Nanobody variants against a bacterial mRNA interferase

The target is a bacterial mRNA interferase with the sequence: MGVVAKRFDVFLVNLDPTIGSEIQKTRPCVIVSPDEMNRYISTVIIAPMTTRGRIYPTRVICQFQGKDGQIVIDQIRTVDKSRLVKKIGQISQEEQREVLDILAEMFAE

The starting nanobody, numbered sequentially rather than by an antibody scheme, is: EVKLVESGGGLVQPGGSLRLSCAASGGTAKNYILGWYRQTPGKQRDLVADIDLLGSANYGDSVKGRFTISRDNTKNTVYLQMNSLKPEDTAVYYCARIDPGLRRGRYLETYYWGQGTQVTVSS

This is the structural model for those sequences.
């Protein structure tokens, strides 16, 4: 665990397992788990980022490194920290608020 | 207040083309879908095409390959290029804005409509 992961950091994350000669897929993901979890548990929770796909209410429109895209909150997943390749930035304060608002609404009763 | 202003309708011969425009203004949502629906008398409004902020588009089956939707996010304007027009395309075409929402695990969509513009394909 040589990588420090903080909430709202954007990492390149290796999402695909491989068998034999299969090509791995690595993509930008936002860390959405809180820092207390990130510090003490071997896994983190991520939301993938993409420039493709349909928008939905559970997705945050974002601009990252000059590209328009979306943070896909409906596809959050837990990954082992060993899948984190490198930090490539952080989402904006406005995007951070929107992510938290959507997470709250997704799971509220 | 959301406002949608359509233009570009008219009378055209079969096989011809028209380009519809709709300028959107107002509202507080950042993320919304713009599109076109059409309606003939006595029928419900049918989806013609829609497009989101990222350029992801859907088309009704009867217009695929003939119509192209596009959007200019700097002008908040959606366009419908209608080629190879047929008499069956005659209808009132409505610009639509769909604001997606999420409240307590439920998807909520709010629709806003323009006044409509007549497209008539003669014969």
């Amino acid at each position: 665990m040589g990588v420090v992961a903080k909430r709202f950091d954007v990492f390149l994350v290796n999402l695909d397992p491989t068998i034999g000669s299969e090509i791995q897929k690595t993509r930008p993901c936002v860390i959405v788990s809180p820092d207390e979890m990130n510090r003490y548990i071997s896994t983190v929770i991520i939301a993938p980022m993409t420039t493709r796909g349909r928008i939905y209410p559970t997705r945050v429109i974002c601009q990252f490194q000059g590209k328009d895209g979306q943070i896909v909150i409906d596809q959050i997943r837990t990954v082992d920290k060993s899948r984190l390749v490198k930090k490539i930035g952080q989402i904006s304060q406005e995007e951070q608020r929107e992510v938290l608002d959507i997470l709250a609404e997704m799971f509220a009763e | 207040e959301v406002k949608l202003v359509e233009s570009g309708g008219g009378l055209v011969q079969p096989g011809g083309s028209l380009r519809l425009s709709c300028a959107a203004s107002g509202g507080t949502a950042k993320n919304y879908i713009l599109g076109w629906y059409r309606q003939t008398p006595g029928k419900q409004r049918d989806l013609v095409a829609d497009i989101d902020l990222l350029g992801s588009a859907n088309y009704g089956d009867s217009v695929k390959g003939r119509f192209t939707i596009s959007r200019d996010n700097t002008k908040n304007t959606v366009y419908l290029q209608m080629n190879s027009l047929k008499p069956e395309d005659t209808a009132v075409y409505y610009c639509a804005r769909i604001d997606p929402g999420l409240r307590r695990g439920r998807y909520l969509e709010t629709y806003y409509w323009g006044q409509g513009t007549q497209v008539t394909v003669s014969s």

All structures and binding outcomes here are computed predictions, and none has been checked by experiment.

The first candidate carries L54K, and computed binding goes down sharply from the starting design, which remains the parent. In CDR2, the binder's L54 lies against target I55, I61, D68, G69 and Q70. With lysine there, the nanobody cannot be placed reliably, probably because a charge is costly to bury in this partly hydrophobic site.

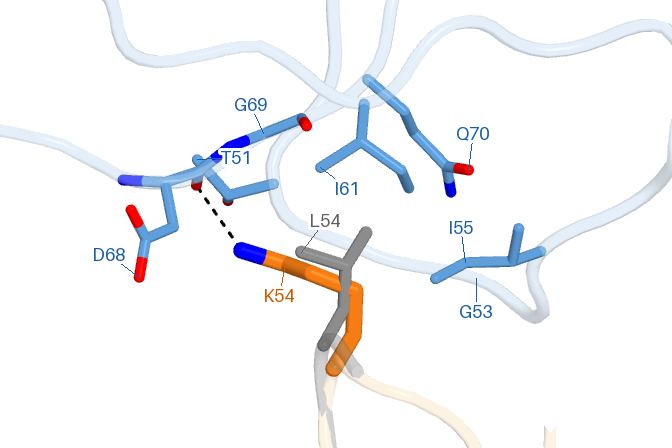
L54K is shown among target I55, I61, D68, G69 and Q70, with the old side chain in gray, the new one in orange and target residues in blue. These views use one predicted model apiece and draw its polar contacts as dashes; the discussion ignores those that don't recur across predictions.

With L102K/Y107L in CDR3, the modelled interface deteriorates badly. The parent's L102 rests against target T58, E105 and M106, while its Y107 covers target P57 and T58 and hydrogen-bonds to the threonine. The candidate yields no dependable complex and is dropped. The effect of adding a charge cannot be separated from that of removing a ring.

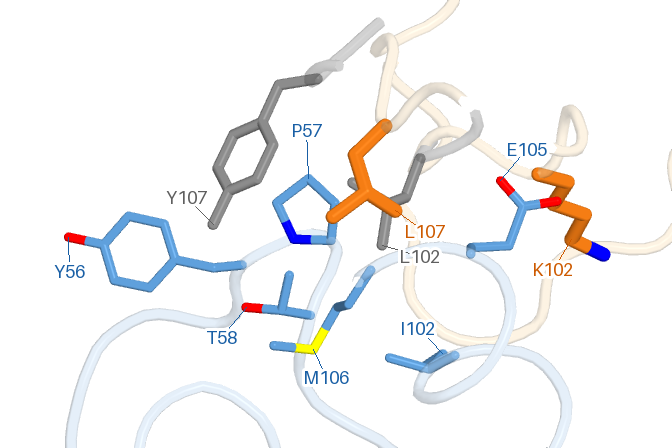
L102K and Y107L are shown with target Y56, P57, T58, I102, E105 and M106.

L102H alone is expected to be a much weaker binder and is not kept. The leucine's contacts with target T58, E105 and M106 give way to an uncertain binding mode. This isolates binder position 102 as sensitive, and suggests that a polar side chain is a poor substitute for an aliphatic one beside the target's methionine.

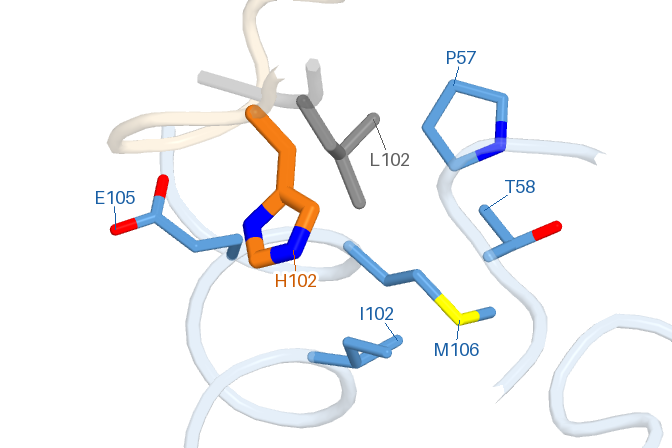
L102H is shown with target P57, T58, I102, E105 and M106.

Computed binding goes up with N31G/N58K, which becomes the parent. In CDR1, N31 leans on target I61, whereas glycine only grazes target I55 and I61; the binder's L54 also loses its contact with I61. In CDR2, N58 hardly reaches target R54, and the lysine now lies along it despite their like charges. These contacts do not readily explain the gain, and neither replacement can take the credit alone.

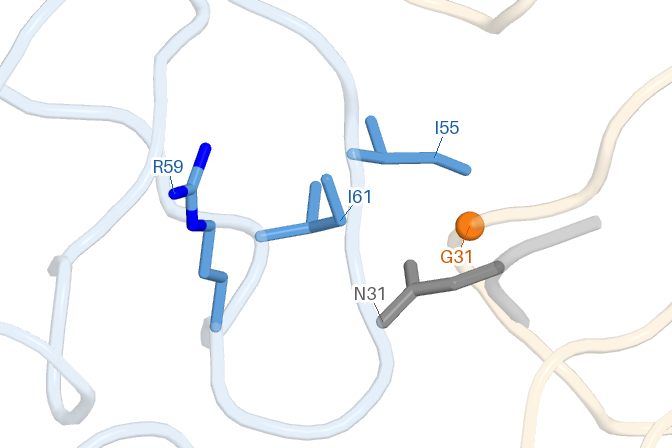
N31G is shown with target I55, R59 and I61.

D52E makes the modelled interface deteriorate severely, so the aspartate stays. In the parent's CDR2, D52 sits against target I55 and hydrogen-bonds to its backbone. Glutamate keeps the charge and adds just one methylene, yet no trustworthy arrangement of the complex emerges. The likely reason is that a bond to the backbone leaves little freedom in side-chain length.

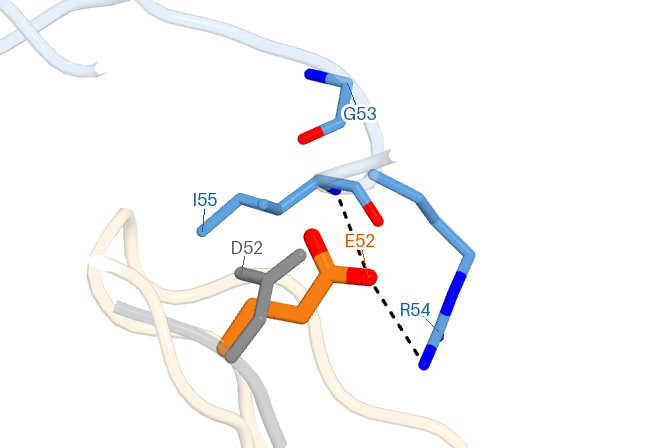
D52E is shown with target G53, R54 and I55.

For I33D/R103G, computed binding goes down steeply, and the parent is unchanged. The binder's I33 in CDR1 meets target I55, while R103 in CDR3 only brushes target E105. The candidate has no well-defined bound position. Placing a carboxylate against an isoleucine is the more plausible cause, although I33D is not tested alone.

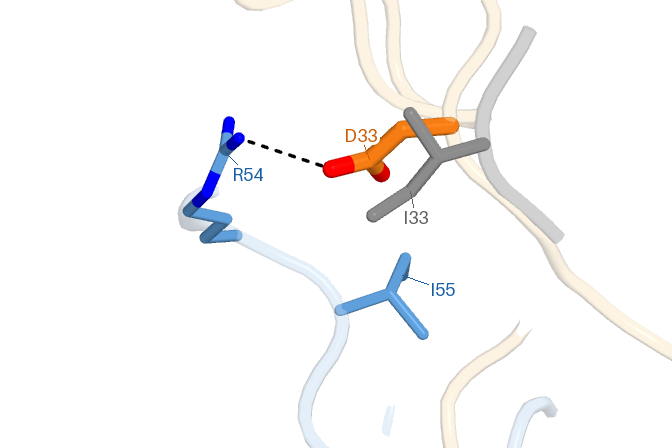
I33D is shown with target R54 and I55.

With Y107F the modelled interface improves, and this candidate becomes the parent. In the N31G/N58K background, the CDR3 tyrosine contacts only target P57 and no longer hydrogen-bonds to T58. Phenylalanine spreads across target Y56, P57 and T58, although the binder's I33 loses its contact with target I55. Removing a hydroxyl that has no partner on the target may let the ring settle more fully onto this loop.

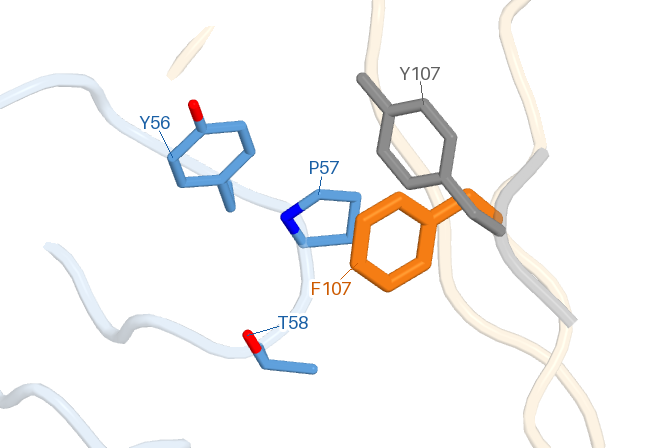
Y107F is shown with target Y56, P57 and T58.

A57I leaves computed binding about level and is not carried forward. Alanine and isoleucine at this CDR2 position both make only glancing contact with target R54, so the extra bulk appears to find nothing to cover. Elsewhere, the binder's K30 gains a contact with target I61 and loses its salt bridge to target E94.

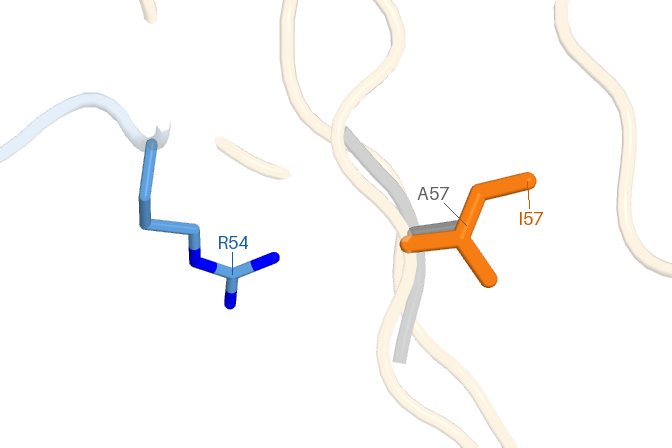
A57I is shown with target R54.

The D52V/F107V candidate is expected to be a far weaker binder and is set aside. Valine cannot make the side-chain hydrogen bond from binder D52 to the backbone of target I55, and it offers less surface than F107 lays over target Y56, P57 and T58. No reliable complex is predicted, and either loss could be responsible.

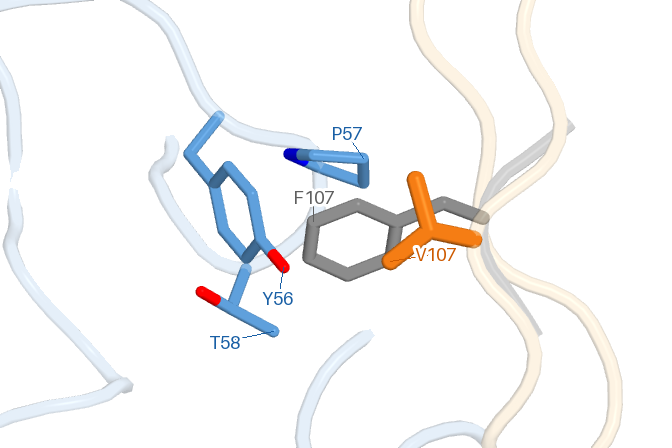
F107V is shown with target Y56, P57 and T58.

Under S56G/F107Y, computed binding goes down, and neither replacement is kept. Glycine at CDR2 position 56 preserves the backbone hydrogen bond to target R54 but gives up the serine's packing against it. Tyrosine at binder position 107 holds target P57 and T58 but loses Y56, while binder I33 regains target I55. The result agrees with the earlier preference for phenylalanine, though the glycine may contribute too.

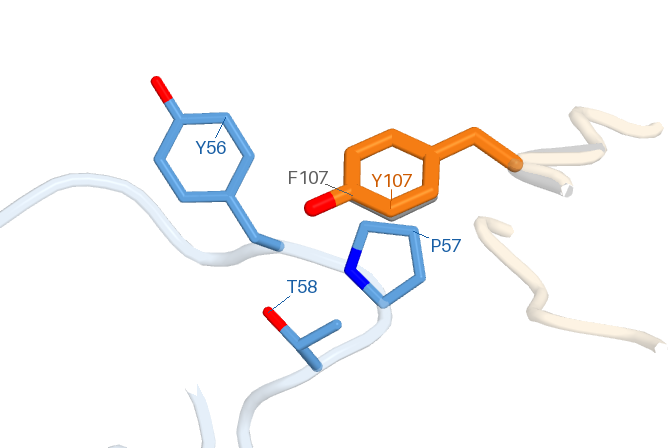
F107Y is shown with target Y56, P57 and T58.

G105L causes a large deterioration of the modelled interface, so the parent keeps its glycine. This CDR3 residue forms a backbone-to-backbone hydrogen bond with target E105, and with leucine the nanobody's placement becomes uncertain. Such a close approach to the target helix may leave no room for a large side chain, or the loop may need a backbone shape that glycine adopts more easily.

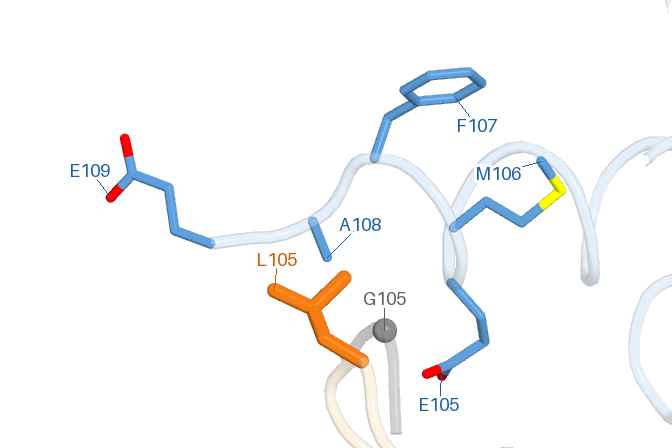
G105L is shown with target E105, M106, F107, A108 and E109.

L54H gives what is expected to be a weaker binder, and leucine is retained. Histidine still meets target I55, G69 and Q70 but loses D68. In CDR3, binder R104 loses a hydrogen bond to the backbone of target E109, and binder F107 loses target Y56. A flat, polar ring seems to fit this site less well than a branched aliphatic chain.

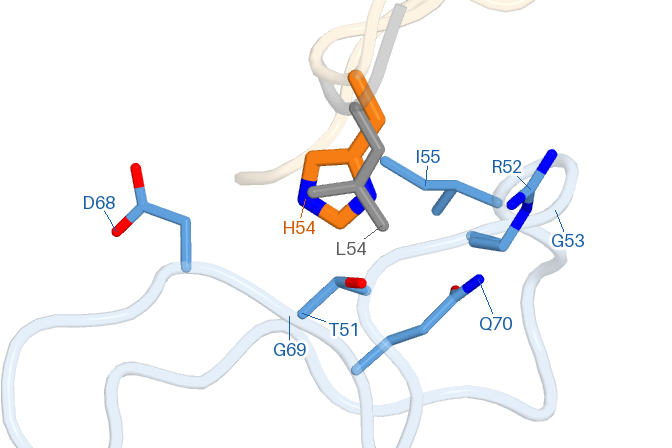
L54H is shown with target I55, D68, G69 and Q70.

With G31K/E109D, computed binding is essentially unchanged, and so is the parent. Where glycine only skims target I55 and I61, the lysine lies against both and hydrogen-bonds to the backbone of target P57 and R59. The binder's E109 in CDR3 has no steady contact, and aspartate just reaches target P57. The gains may be offset by two losses: the bond from binder R104 to target E109, and the contact of binder F107 with target Y56.

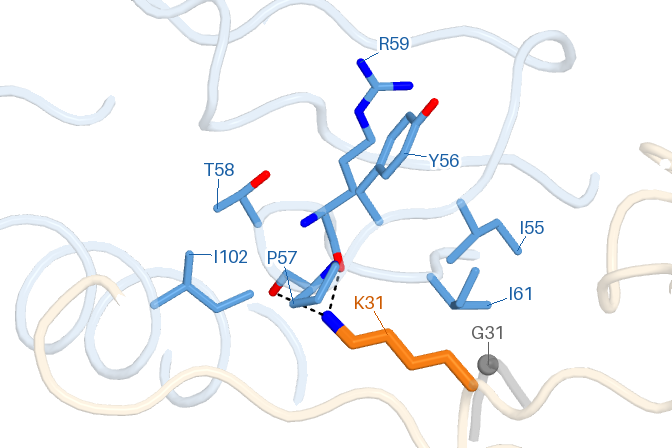
G31K is shown with target I55, P57, R59 and I61.

The A57K candidate has a modelled interface about as good as the parent's and is not adopted. Like alanine and isoleucine, lysine stays at the fringe of target R54, suggesting a tolerant position. Binder R104 again loses its bond to target E109, and binder F107 its contact with target Y56, so those two losses need not signal a poorer design.

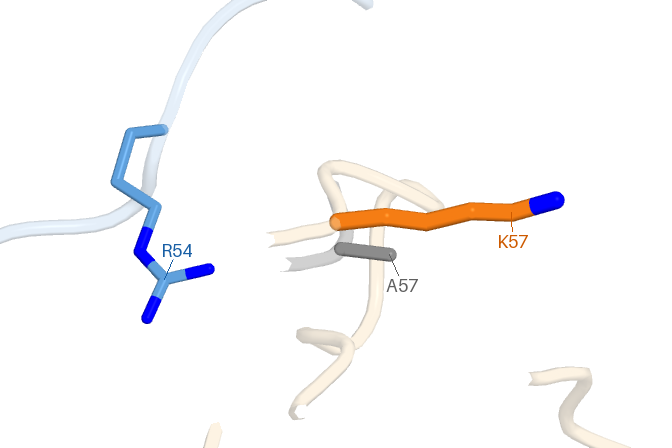
A57K is shown with target R54.

For G31K/R103G the modelled interface deteriorates, and the parent stands. Binder K31 contacts target I55, P57 and I61 and again bonds to the backbone of P57 and R59. Binder position 103 only brushes target E105, as arginine or as glycine. The contacts do not account for the decline. Since G31K is neutral alongside E109D, a glycine that loosens CDR3 is one possible cause, but neither replacement is isolated.

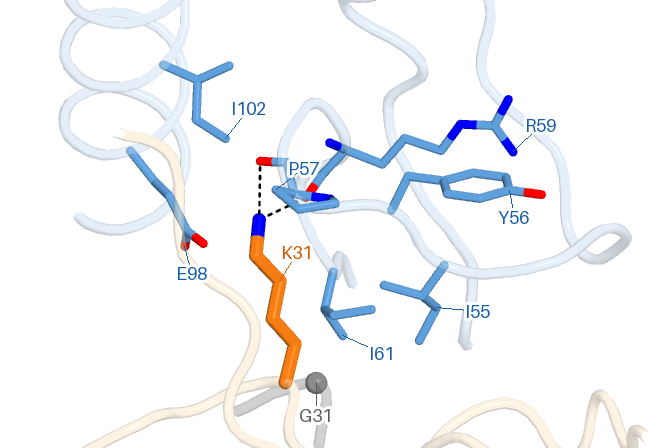
G31K is shown with target I55, Y56, P57, R59 and I61.

With L54Y, computed binding goes down, and the replacement is discarded. Tyrosine keeps target I55, D68 and G69, reaches I61 and hydrogen-bonds to the backbone of G69, but gives up Q70. The bond from binder R104 to target E109 and the contact of binder F107 with target Y56 also disappear. Taken with lysine and histidine, this suggests that leucine's shape and nonpolar character matter more here than an added hydrogen bond.

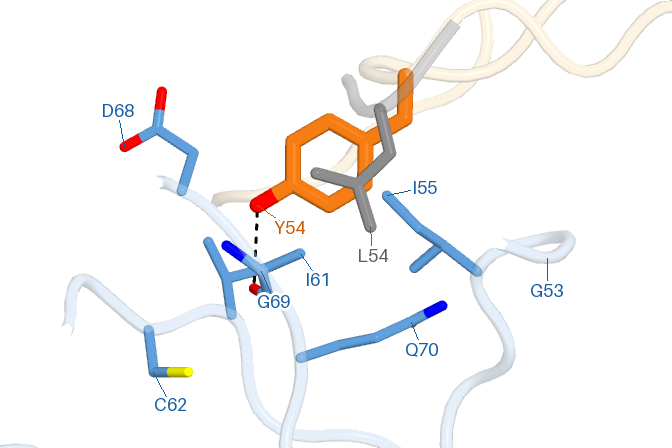
L54Y is shown with target I55, I61, D68, G69 and Q70.

P100L is expected to be a stronger binder and becomes the parent. The CDR3 proline, which rests on target P57 in the starting design, scarcely reaches it by this stage. Leucine instead lies against target I55 and Y56. Its longer nonpolar side chain probably covers more of the loop already held by binder D52 and F107.

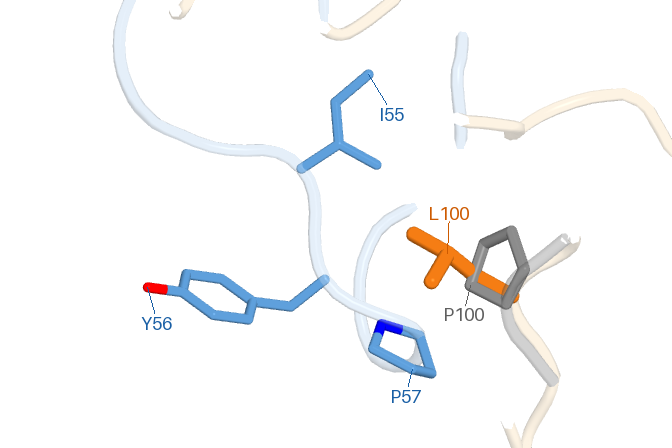
P100L is shown with target I55, Y56 and P57.

L53I makes no appreciable difference to computed binding, so leucine stays. Both isomers contact target I61 from CDR2, and either hydrophobic shape seems to serve. Binder I33 regains target I55 and binder L100 adds target P57, without a clear benefit.

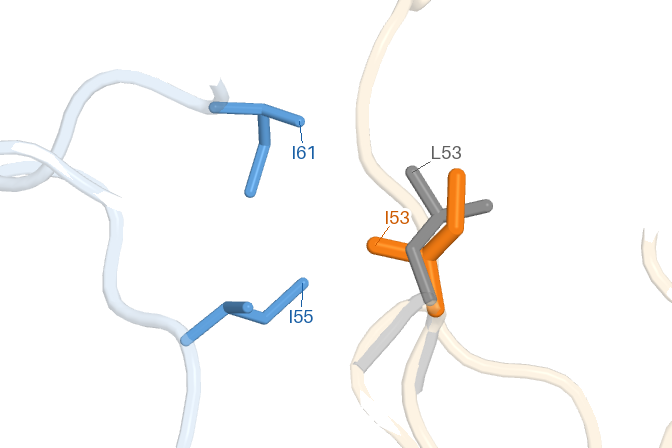
L53I is shown with target I55 and I61.

The best design overall carries N31G/N58K/P100L/Y107F. It is expected to be a far stronger binder than the start, although its interface is predicted with only moderate confidence. Its sequence is: EVKLVESGGGLVQPGGSLRLSCAASGGTAKGYILGWYRQTPGKQRDLVADIDLLGSAKYGDSVKGRFTISRDNTKNTVYLQMNSLKPEDTAVYYCARIDLGLRRGRFLETYYWGQGTQVTVSS

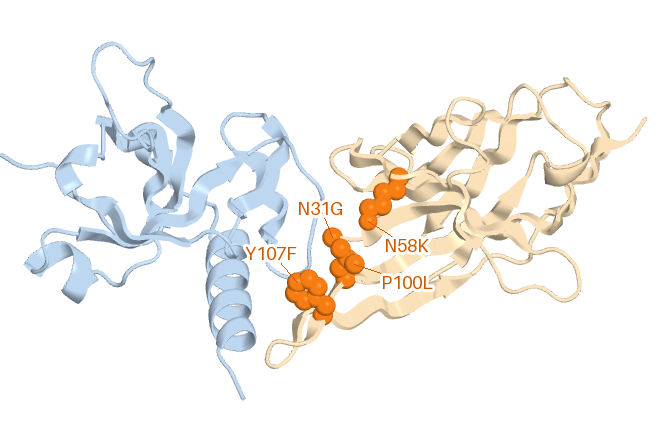
The whole final complex is shown with the target in pale blue, the binder in pale orange and the side chains that differ from the start as orange spheres.

The predictions favor a binder that covers the target loop from R54 to T58, along with nearby I61, using well-fitted nonpolar side chains and a few precise polar contacts. In CDR2, that means leucine at 54, leucine or isoleucine at 53, and a short aspartate at 52 for the backbone of target I55. Binder D50, S56 and K58 surround target R54, with D50 supplying a salt bridge. In CDR1, K30 contacts target I61 and pairs with target E98. D50 and K30 are never varied, and G31 and K58 are favored only as a pair.

In CDR3, the predictions favor leucine at 100 and phenylalanine at 107 over the same target loop, and leucine at 102 between that loop and the helix bearing target M106. Binder R104 and G105 hold target E105 through their backbones, and 105 is best left as glycine. Binder position 57 tolerates change but offers no computed gain. The replacements to avoid are charges or polar rings at binder positions 54 and 102, a longer acid at 52 and bulk at 105. On the weaker evidence of paired replacements, the predictions also disfavor an acid at 33, valine at 52, glycine at 103 and loss of the aromatic ring at 107.